The target is a cupin 2 conserved barrel domain-containing protein from Cyanophyceae.

Target sequence: MVQTTAIDRPFHLQLLLFNPASEQVINFEIVEYTHGQQTLYQQNVMSLGAKTELIEICDEKDVTIAVLEGYGSLTLNQEIIPLEPGRFIFIPAQMSYTLQTQTSLVFLLSRCESNLGLPEKAWAITL

Starting nanobody, numbered sequentially along the chain: EVQLVESGGGVVQPGGSLRLSCVASRIIVKYFKMAWYRQTPGNQRDWLATISSSGRTNYADSVKGRFTVSRDNAKNTVYLQMNSLRPEDTALYYCRDETILYWGQGTLVTVSS

Backbone model:
Amino acid sequence: MVQTTAIDRPFHLQLLLFNPASEQVINFEIVEYTHGQQTLYQQNVMSLGAKTELIEICDEKDVTIAVLEGYGSLTLNQEIIPLEPGRFIFIPAQMSYTLQTQTSLVFLLSRCESNLGLPEKAWAITL
Amino acid sequence: EVQLVESGGGVVQPGGSLRLSCVASRIIVKYFKMAWYRQTPGNQRDWLATISSSGRTNYADSVKGRFTVSRDNAKNTVYLQMNSLRPEDTALYYCRDETILYWGQGTLVTVSS
Repeated sequence: MVQTTAIDRPFHLQLLLFNPASEQVINFEIVEYTHGQQTLYQQNVMSLGAKTELIEICDEKDVTIAVLEGYGSLTLNQEIIPLEPGRFIFIPAQMSYTLQTQTSLVFLLSRCESNLGLPEKAWAITL
Repeated sequence: EVQLVESGGGVVQPGGSLRLSCVASRIIVKYFKMAWYRQTPGNQRDWLATISSSGRTNYADSVKGRFTVSRDNAKNTVYLQMNSLRPEDTALYYCRDETILYWGQGTLVTVSS
């Protein structure tokens, strides 16, 4: 069973309403799948104002970032990856990253329970 | 600058009470699931309580009935009310957002007779 918090409203209308003022960080939860108290999967739309820094984030889950609007950069293992609409980034569990916005930035953030038996590398593509 | 700053820790007798505060900068707490954790030396950080963006709360069994998480959206602040404190509650207490996983620096609580 999927737990959602936005079933009773059109999602794209809510996304349009989450255009934050400069420097604000806003989140809208799309879905969270849990077993007991353990989150197995979480998906959110994040809206960050310009000149925002998320410094040295380290997640116990695998993270996927998909940029919908705006520009910035993501630093991962000393590499700087430009953020732009259509950019997809996979960040394996326990890998630290820093995200910096140049403009306001809207992206989809997915957190998924890691497969502990299969070590993986970060990767990025642009669609 | 995105920050979470805890305060309100201190020394208290067993059975006493404390209220911890977590003030957020730039993260607008009403849109986030926020949580409290604690850590003793040499151990992992233990989850204690969560408050969702809708205001629903959940607690670890070890603190149910004694601890209450709440928030004040106008002050962009999350609270942890701790009652009936025990020596085993002595720890460094952290708040965290449960989406980006930003941590605060922690505030020390010492429960001793």

All structures and outcomes here are computed, and none has been measured.

## Design 1

We begin by changing the nanobody's Leu101 to Gln. This CDR3 leucine rests against target Asp59 and Arg111. Predicted affinity is essentially unchanged, so the starting nanobody remains the parent sequence. Glutamine keeps those neighbors and hydrogen-bonds to Arg111, while binder Arg26 loses a bond to the target's Lys51 backbone. Gain and loss may offset each other.

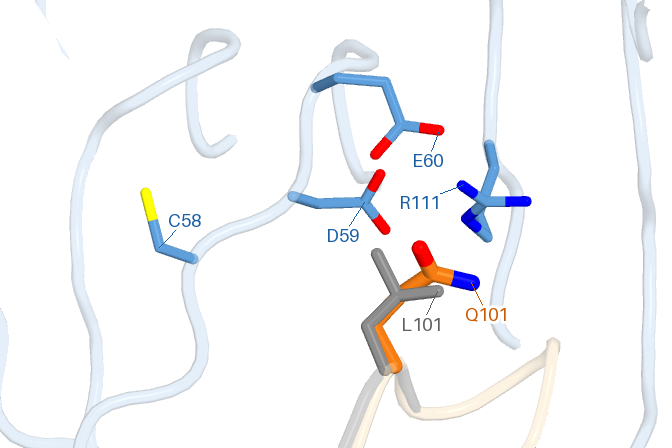
Leu101 to Gln near target Asp59 and Arg111, with the old side chain gray, the new one orange and target residues blue. Only one of the repeated predictions is pictured each time, with dashes for its possible hydrogen bonds; the text goes by what most predictions agree on, which may be fewer bonds.

## Design 2

Next come Tyr31 to Phe, Glu98 to Lys, Leu101 to Tyr and Tyr102 to Asp. On the target, Tyr31 touches Ile26 and Asn27, Glu98 bonds through its backbone to Gln42, Leu101 meets Asp59 and Arg111, and Tyr102 covers Leu54 and Ile57. Predicted affinity decreases sharply. The nanobody cannot be placed reliably, so we have no contacts to explain why.

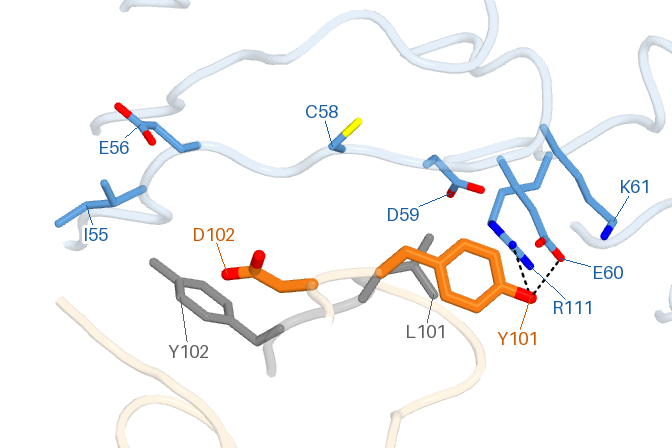
Leu101 to Tyr and Tyr102 to Asp, near target Ile55, Asp59 and Arg111.

## Design 3

Now we change only Phe32 to Leu, in CDR1. The ring lies against target Val25, Ile26, Asn27 and Met46. This mutation is computed to be highly unfavorable. No dependable complex emerges, but leucine is also hydrophobic, so this patch probably needs the ring's size and flat shape.

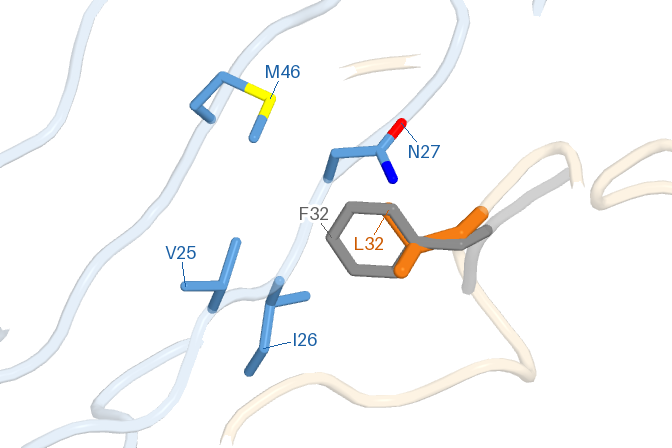
Phe32 to Leu, with target Val25, Ile26, Asn27 and Met46.

## Design 4

Here we combine Arg26 to Leu, Tyr31 to Lys, Thr99 to Pro and Tyr102 to His. Arg26 touches target Glu23 and pairs backbones with Val25, and Thr99 meets target Asn27, Asn44 and Met46. The tyrosines cover the target's Ile26 and Leu54 regions. The combination is expected to reduce affinity. Its binding geometry is uncertain, and no one mutation can be blamed.

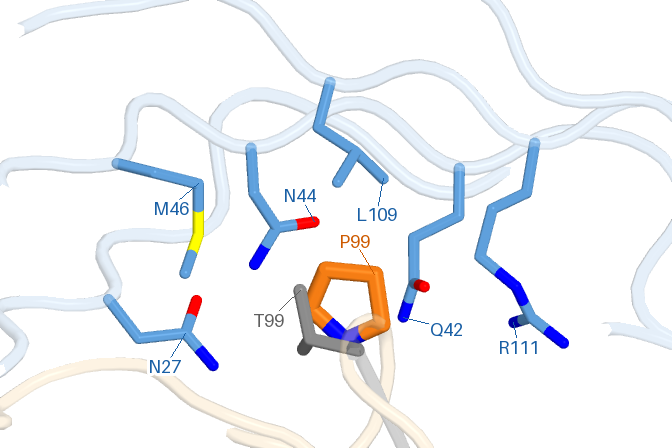
Thr99 to Pro, near target Asn27, Asn44 and Met46.

## Design 5

Take Arg26 to Leu again, with Ile27 to Val, Thr99 to Asn and Leu101 to Phe. The first two residues contact target Val25, while Thr99 reaches target Met46 and Leu101 target Arg111. Together they are predicted to weaken binding greatly. With both loops altered and no trustworthy arrangement, the cause stays open.

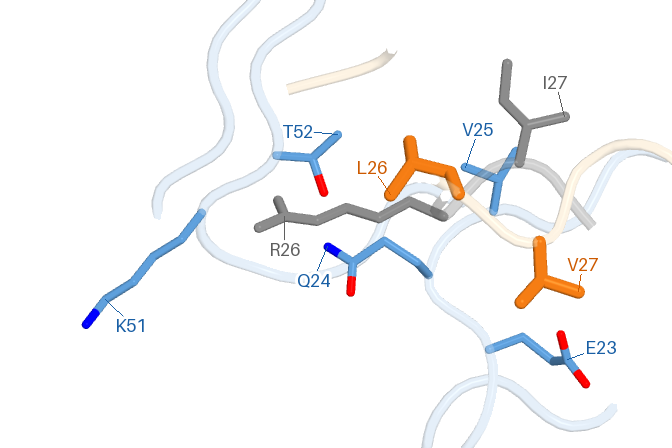
Arg26 to Leu and Ile27 to Val, beside target Glu23, Val25 and Lys51.

## Design 6

This design carries Tyr31 to Asn, Phe32 to Leu, Glu98 to Leu and Thr99 to Ile. Tyr31, Phe32 and Thr99 gather around target Asn27, and Glu98 bonds to target Gln42. Predicted affinity decreases. Again the placement is unresolved, though Leu32 is a natural suspect after design 3.

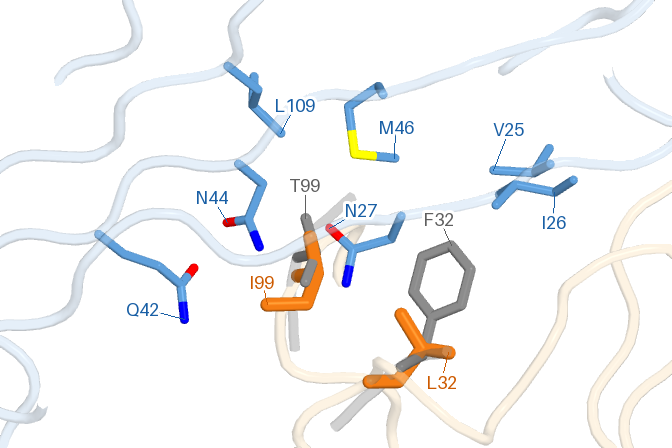
Thr99 to Ile and Phe32 to Leu, around target Asn27 and Met46.

## Design 7

What about Ile27 to Tyr alone? The isoleucine leans on target Val25. We expect a large reduction in affinity from this result. There is no reliable complex to inspect, but a bulky ring may not fit between neighbors whose backbones pair with the target.

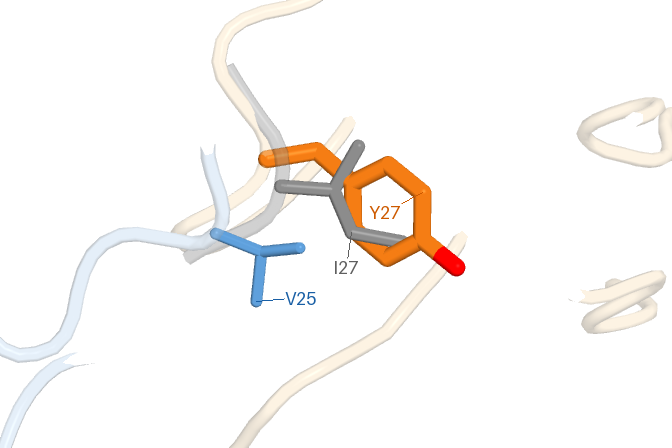
Ile27 to Tyr, next to target Val25.

## Design 8

The mutations are Arg26 to His, Ile28 to Leu, Tyr31 to Asp and Ile100 to Tyr. The first three residues line the target from Glu23 to Asn27, and Ile100 sits on target Met46, Leu54 and Ile57. The set is computed to be strongly unfavorable. How it would dock is unclear, although Asp31 puts charge where a ring met a hydrophobic residue.

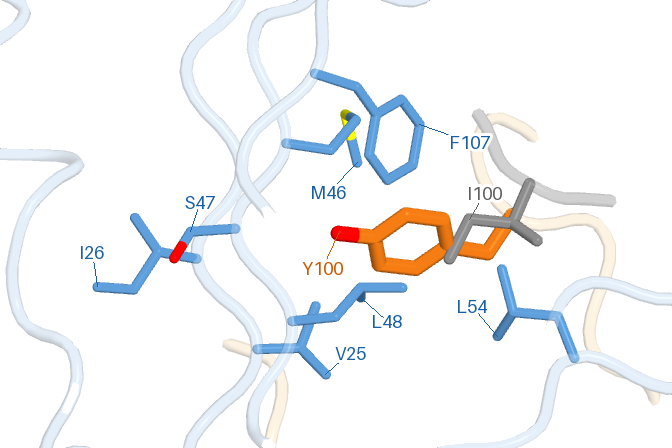
Ile100 to Tyr, near target Met46 and Leu54.

## Design 9

We return to the leucine beside target Asp59 and Arg111, changing Leu101 to Ile. Predicted affinity increases substantially, and this becomes the parent sequence.

Isoleucine touches the same residues. Elsewhere, binder Arg96 approaches the like-charged target Arg111, and binder Arg26 loses its bond to target Lys51, now bonding to target Thr52 and the Glu23 backbone. These contacts do not readily explain so large a gain. Perhaps isoleucine, which branches close to the backbone, steadies CDR3 in a suitable shape.

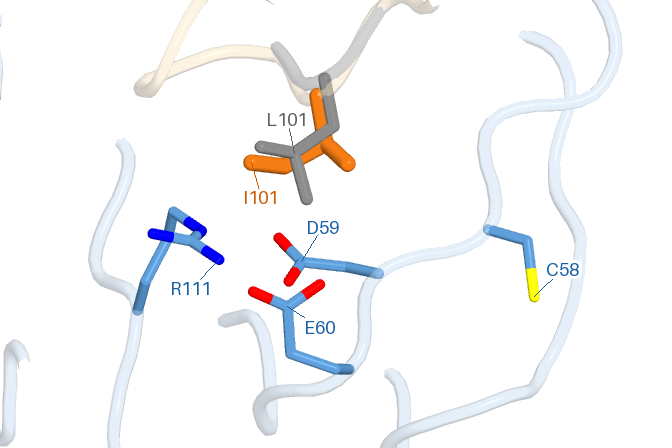
Leu101 to Ile, with target Asp59 and Arg111.

## Design 10

On this parent we make Arg26 to Leu, Ile28 to Leu, Tyr31 to Glu and Ile100 to Thr. Arg26 and Ile28 pair backbones with target Val25, Tyr31 covers target Ile26, and Ile100 fills the patch around target Met46. Binding is predicted to weaken severely. The Val25 pairing disappears, Glu31 bonds to target Asn27 but leaves Ile26, and Thr100 only grazes its patch. Both loops appear to loosen.

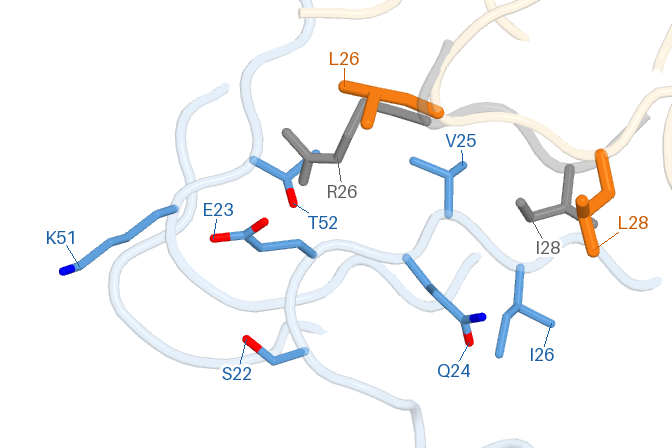
Arg26 to Leu and Ile28 to Leu, along target Glu23 to Ile26.

## Design 11

Consider Arg26 to His, Lys33 to Tyr, Glu98 to Ser and Thr99 to Ser. On the target, Arg26 bonds to Glu23 and Thr52, Lys33 forms a salt bridge with Glu32, Glu98's backbone bonds to Gln42 and Arg111, and Thr99 touches Asn44 and Met46. Computed affinity decreases steeply. No convincing complex forms. Tyrosine cannot make that salt bridge, but its share of the loss is unknown.

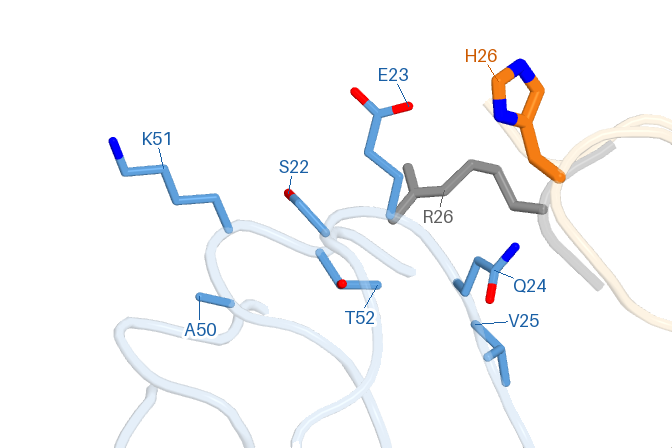
Arg26 to His, near target Glu23, Val25 and Thr52.

## Design 12

Now we try Ile27 to Val, Ile28 to Asp, Phe32 to Tyr and Tyr102 to Arg. The three CDR1 residues surround target Val25 and Ile26, while Tyr102 covers target Leu54 and Ile57. These changes are expected to reduce affinity greatly. Val27 holds its contact, but Asp28 disengages, Tyr32 leaves target Ile26 and Met46, and Arg102 gives up the tyrosine's packing. New polar contacts, including a salt bridge from binder Arg26 to target Glu23, apparently cannot compensate.

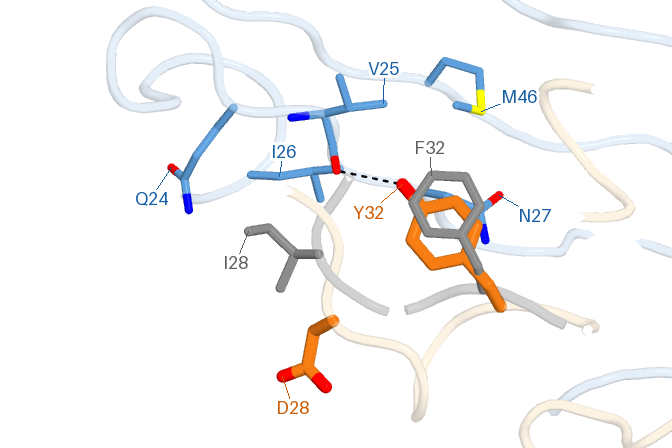
Phe32 to Tyr and Ile28 to Asp, with target Val25, Ile26 and Met46.

## Design 13

Here the changes are Arg26 to Gln, Ile28 to Val, Glu98 to Tyr and Thr99 to Ile. The first pair holds the target strand at Val25, and the second contacts target Gln42, Asn44, Met46 and Arg111. The computed outcome is very unfavorable. Val28 preserves its contacts, but Gln26 loses target Thr52, Tyr98 loses Gln42, and Ile99 trades Asn44 for Asn27. Those polar losses may add up.

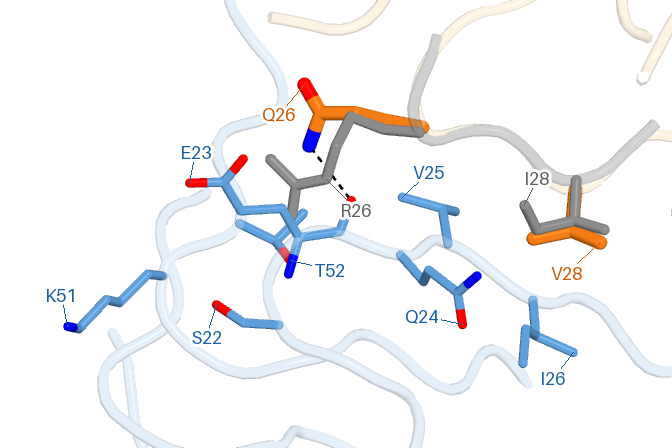
Arg26 to Gln and Ile28 to Val, near target Glu23, Val25 and Thr52.

## Design 14

We isolate one position with Arg26 to Met. The arginine bonds to target Thr52 and the Glu23 backbone, besides pairing with Val25. Predicted affinity decreases dramatically. Methionine keeps the pairing and still touches Glu23, but the other hydrogen bonds vanish, and binder Val2 leaves target Leu54. A long side chain seems insufficient without arginine's hydrogen-bonding tip.

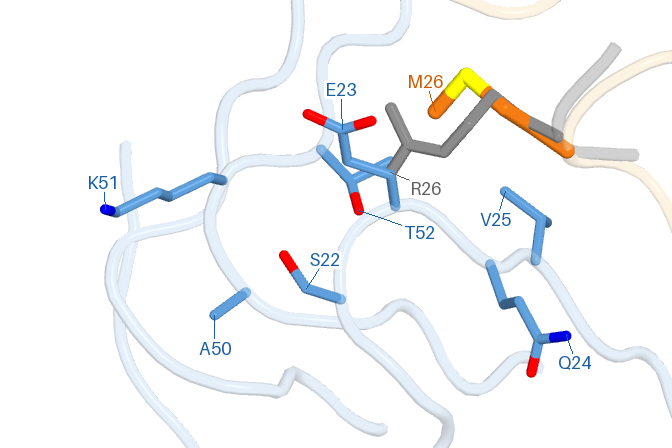
Arg26 to Met, beside target Glu23, Val25 and Thr52.

## Design 15

This design joins Ile28 to Val, Tyr31 to Phe, Asn58 to Gly and Tyr102 to Val. Ile28 and Tyr31 flank target Ile26, and Asn58 in CDR2 has no lasting contact. Tyr102 covers target Leu54 and Ile57 and bonds to the Ile55 backbone. The set is expected to enhance affinity, and we adopt it as the parent sequence.

Val28 and Phe31 retain the earlier contacts, while Gly58 and Val102 merely brush target Gln37 and Ile57, respectively. Binder Lys33 gains a hydrogen bond to target Thr39, and Ile101 takes over target Ile57 from Ile100, though Glu98 loses its bond to target Gln42. The loops may settle better, but no single mutation earns the credit.

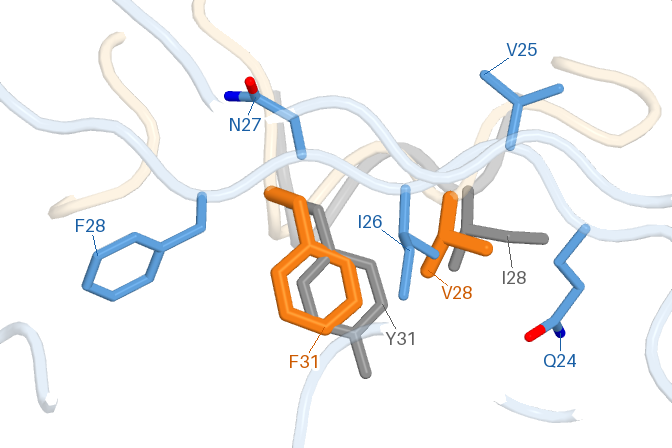
Tyr31 to Phe and Ile28 to Val, along target Gln24 to Asn27.

## Design 16

Next is Ile101 to Gln, where isoleucine now touches target Ile57, Asp59 and Arg111. This is predicted to weaken binding considerably. Glutamine hydrogen-bonds to Asp59 but leaves Arg111. Binder Thr99 slips off target Met46, and binder Glu98 nears the like-charged target Glu60. Since glutamine matched leucine earlier, isoleucine's shape probably matters more than hydrophobicity alone.

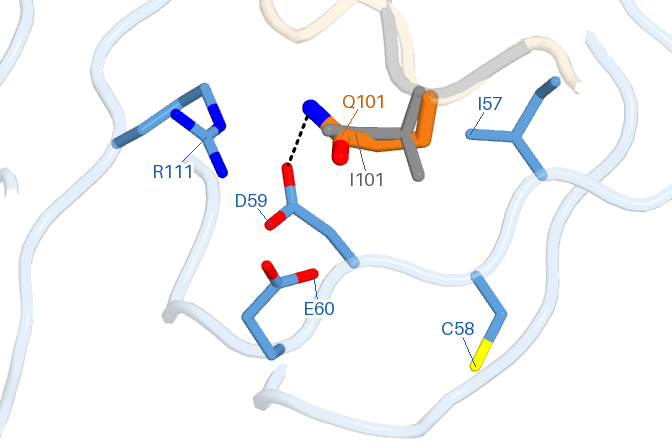
Ile101 to Gln, with target Ile57, Asp59 and Arg111.

## Design 17

We combine Arg26 to Lys, Phe31 to Leu, Ile101 to Met and Val102 to Met. On the target, Arg26 bonds to Glu23 and Thr52, Phe31 covers Ile26 and Asn27, Ile101 spans Ile57 to Arg111, and Val102 skims Ile57. The result is computed to be unfavorable. Lys26 keeps only the Val25 pairing, Leu31 packs less broadly, and binder Thr99 and Ile100 leave target Met46. Met102 gains packing on target Leu54 and Ile57, evidently too little to compensate.

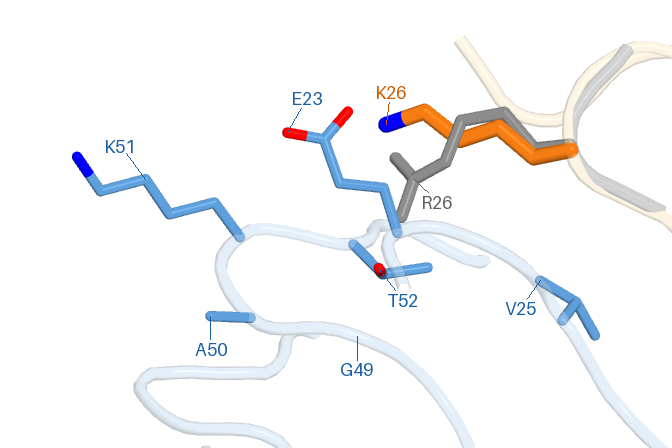
Arg26 to Lys, near target Glu23, Val25 and Thr52.

## What the predictions favor

Design 15 is the best overall, carrying Ile28 to Val, Tyr31 to Phe, Asn58 to Gly, Leu101 to Ile and Tyr102 to Val. Its interface is modelled confidently, and its predicted affinity is far above the start.

Final nanobody sequence: EVQLVESGGGVVQPGGSLRLSCVASRIVVKFFKMAWYRQTPGNQRDWLATISSSGRTGYADSVKGRFTVSRDNAKNTVYLQMNSLRPEDTALYYCRDETIIVWGQGTLVTVSS

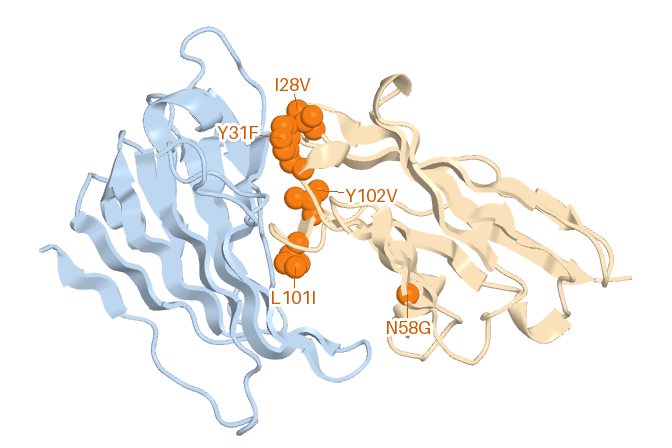
The final complex, with the target pale blue, the nanobody pale orange and side chains that differ from the start as orange spheres.

The predictions favor a CDR1 that pairs backbones with target Val25 through positions 26 and 28. It wants Arg26 for hydrogen bonding, compact branched hydrophobic residues at 27 and 28, and aromatic rings at 31 and 32, with Phe32 reaching target Met46. Lys33 supplies a charge partner for target Glu32.

In CDR3, they favor Thr99 and Ile100 against the target's Met46 region, and especially Ile101 against target Ile57, Asp59 and Arg111. Position 102 can be small, at least alongside the other changes.

Single mutations warn against Met26, Tyr27, Leu32 and giving up Ile101 for glutamine. Combined mutations suggest, less firmly, avoiding acidic residues at 28 and 31, and not trading hydrophobic packing for extra polar contacts.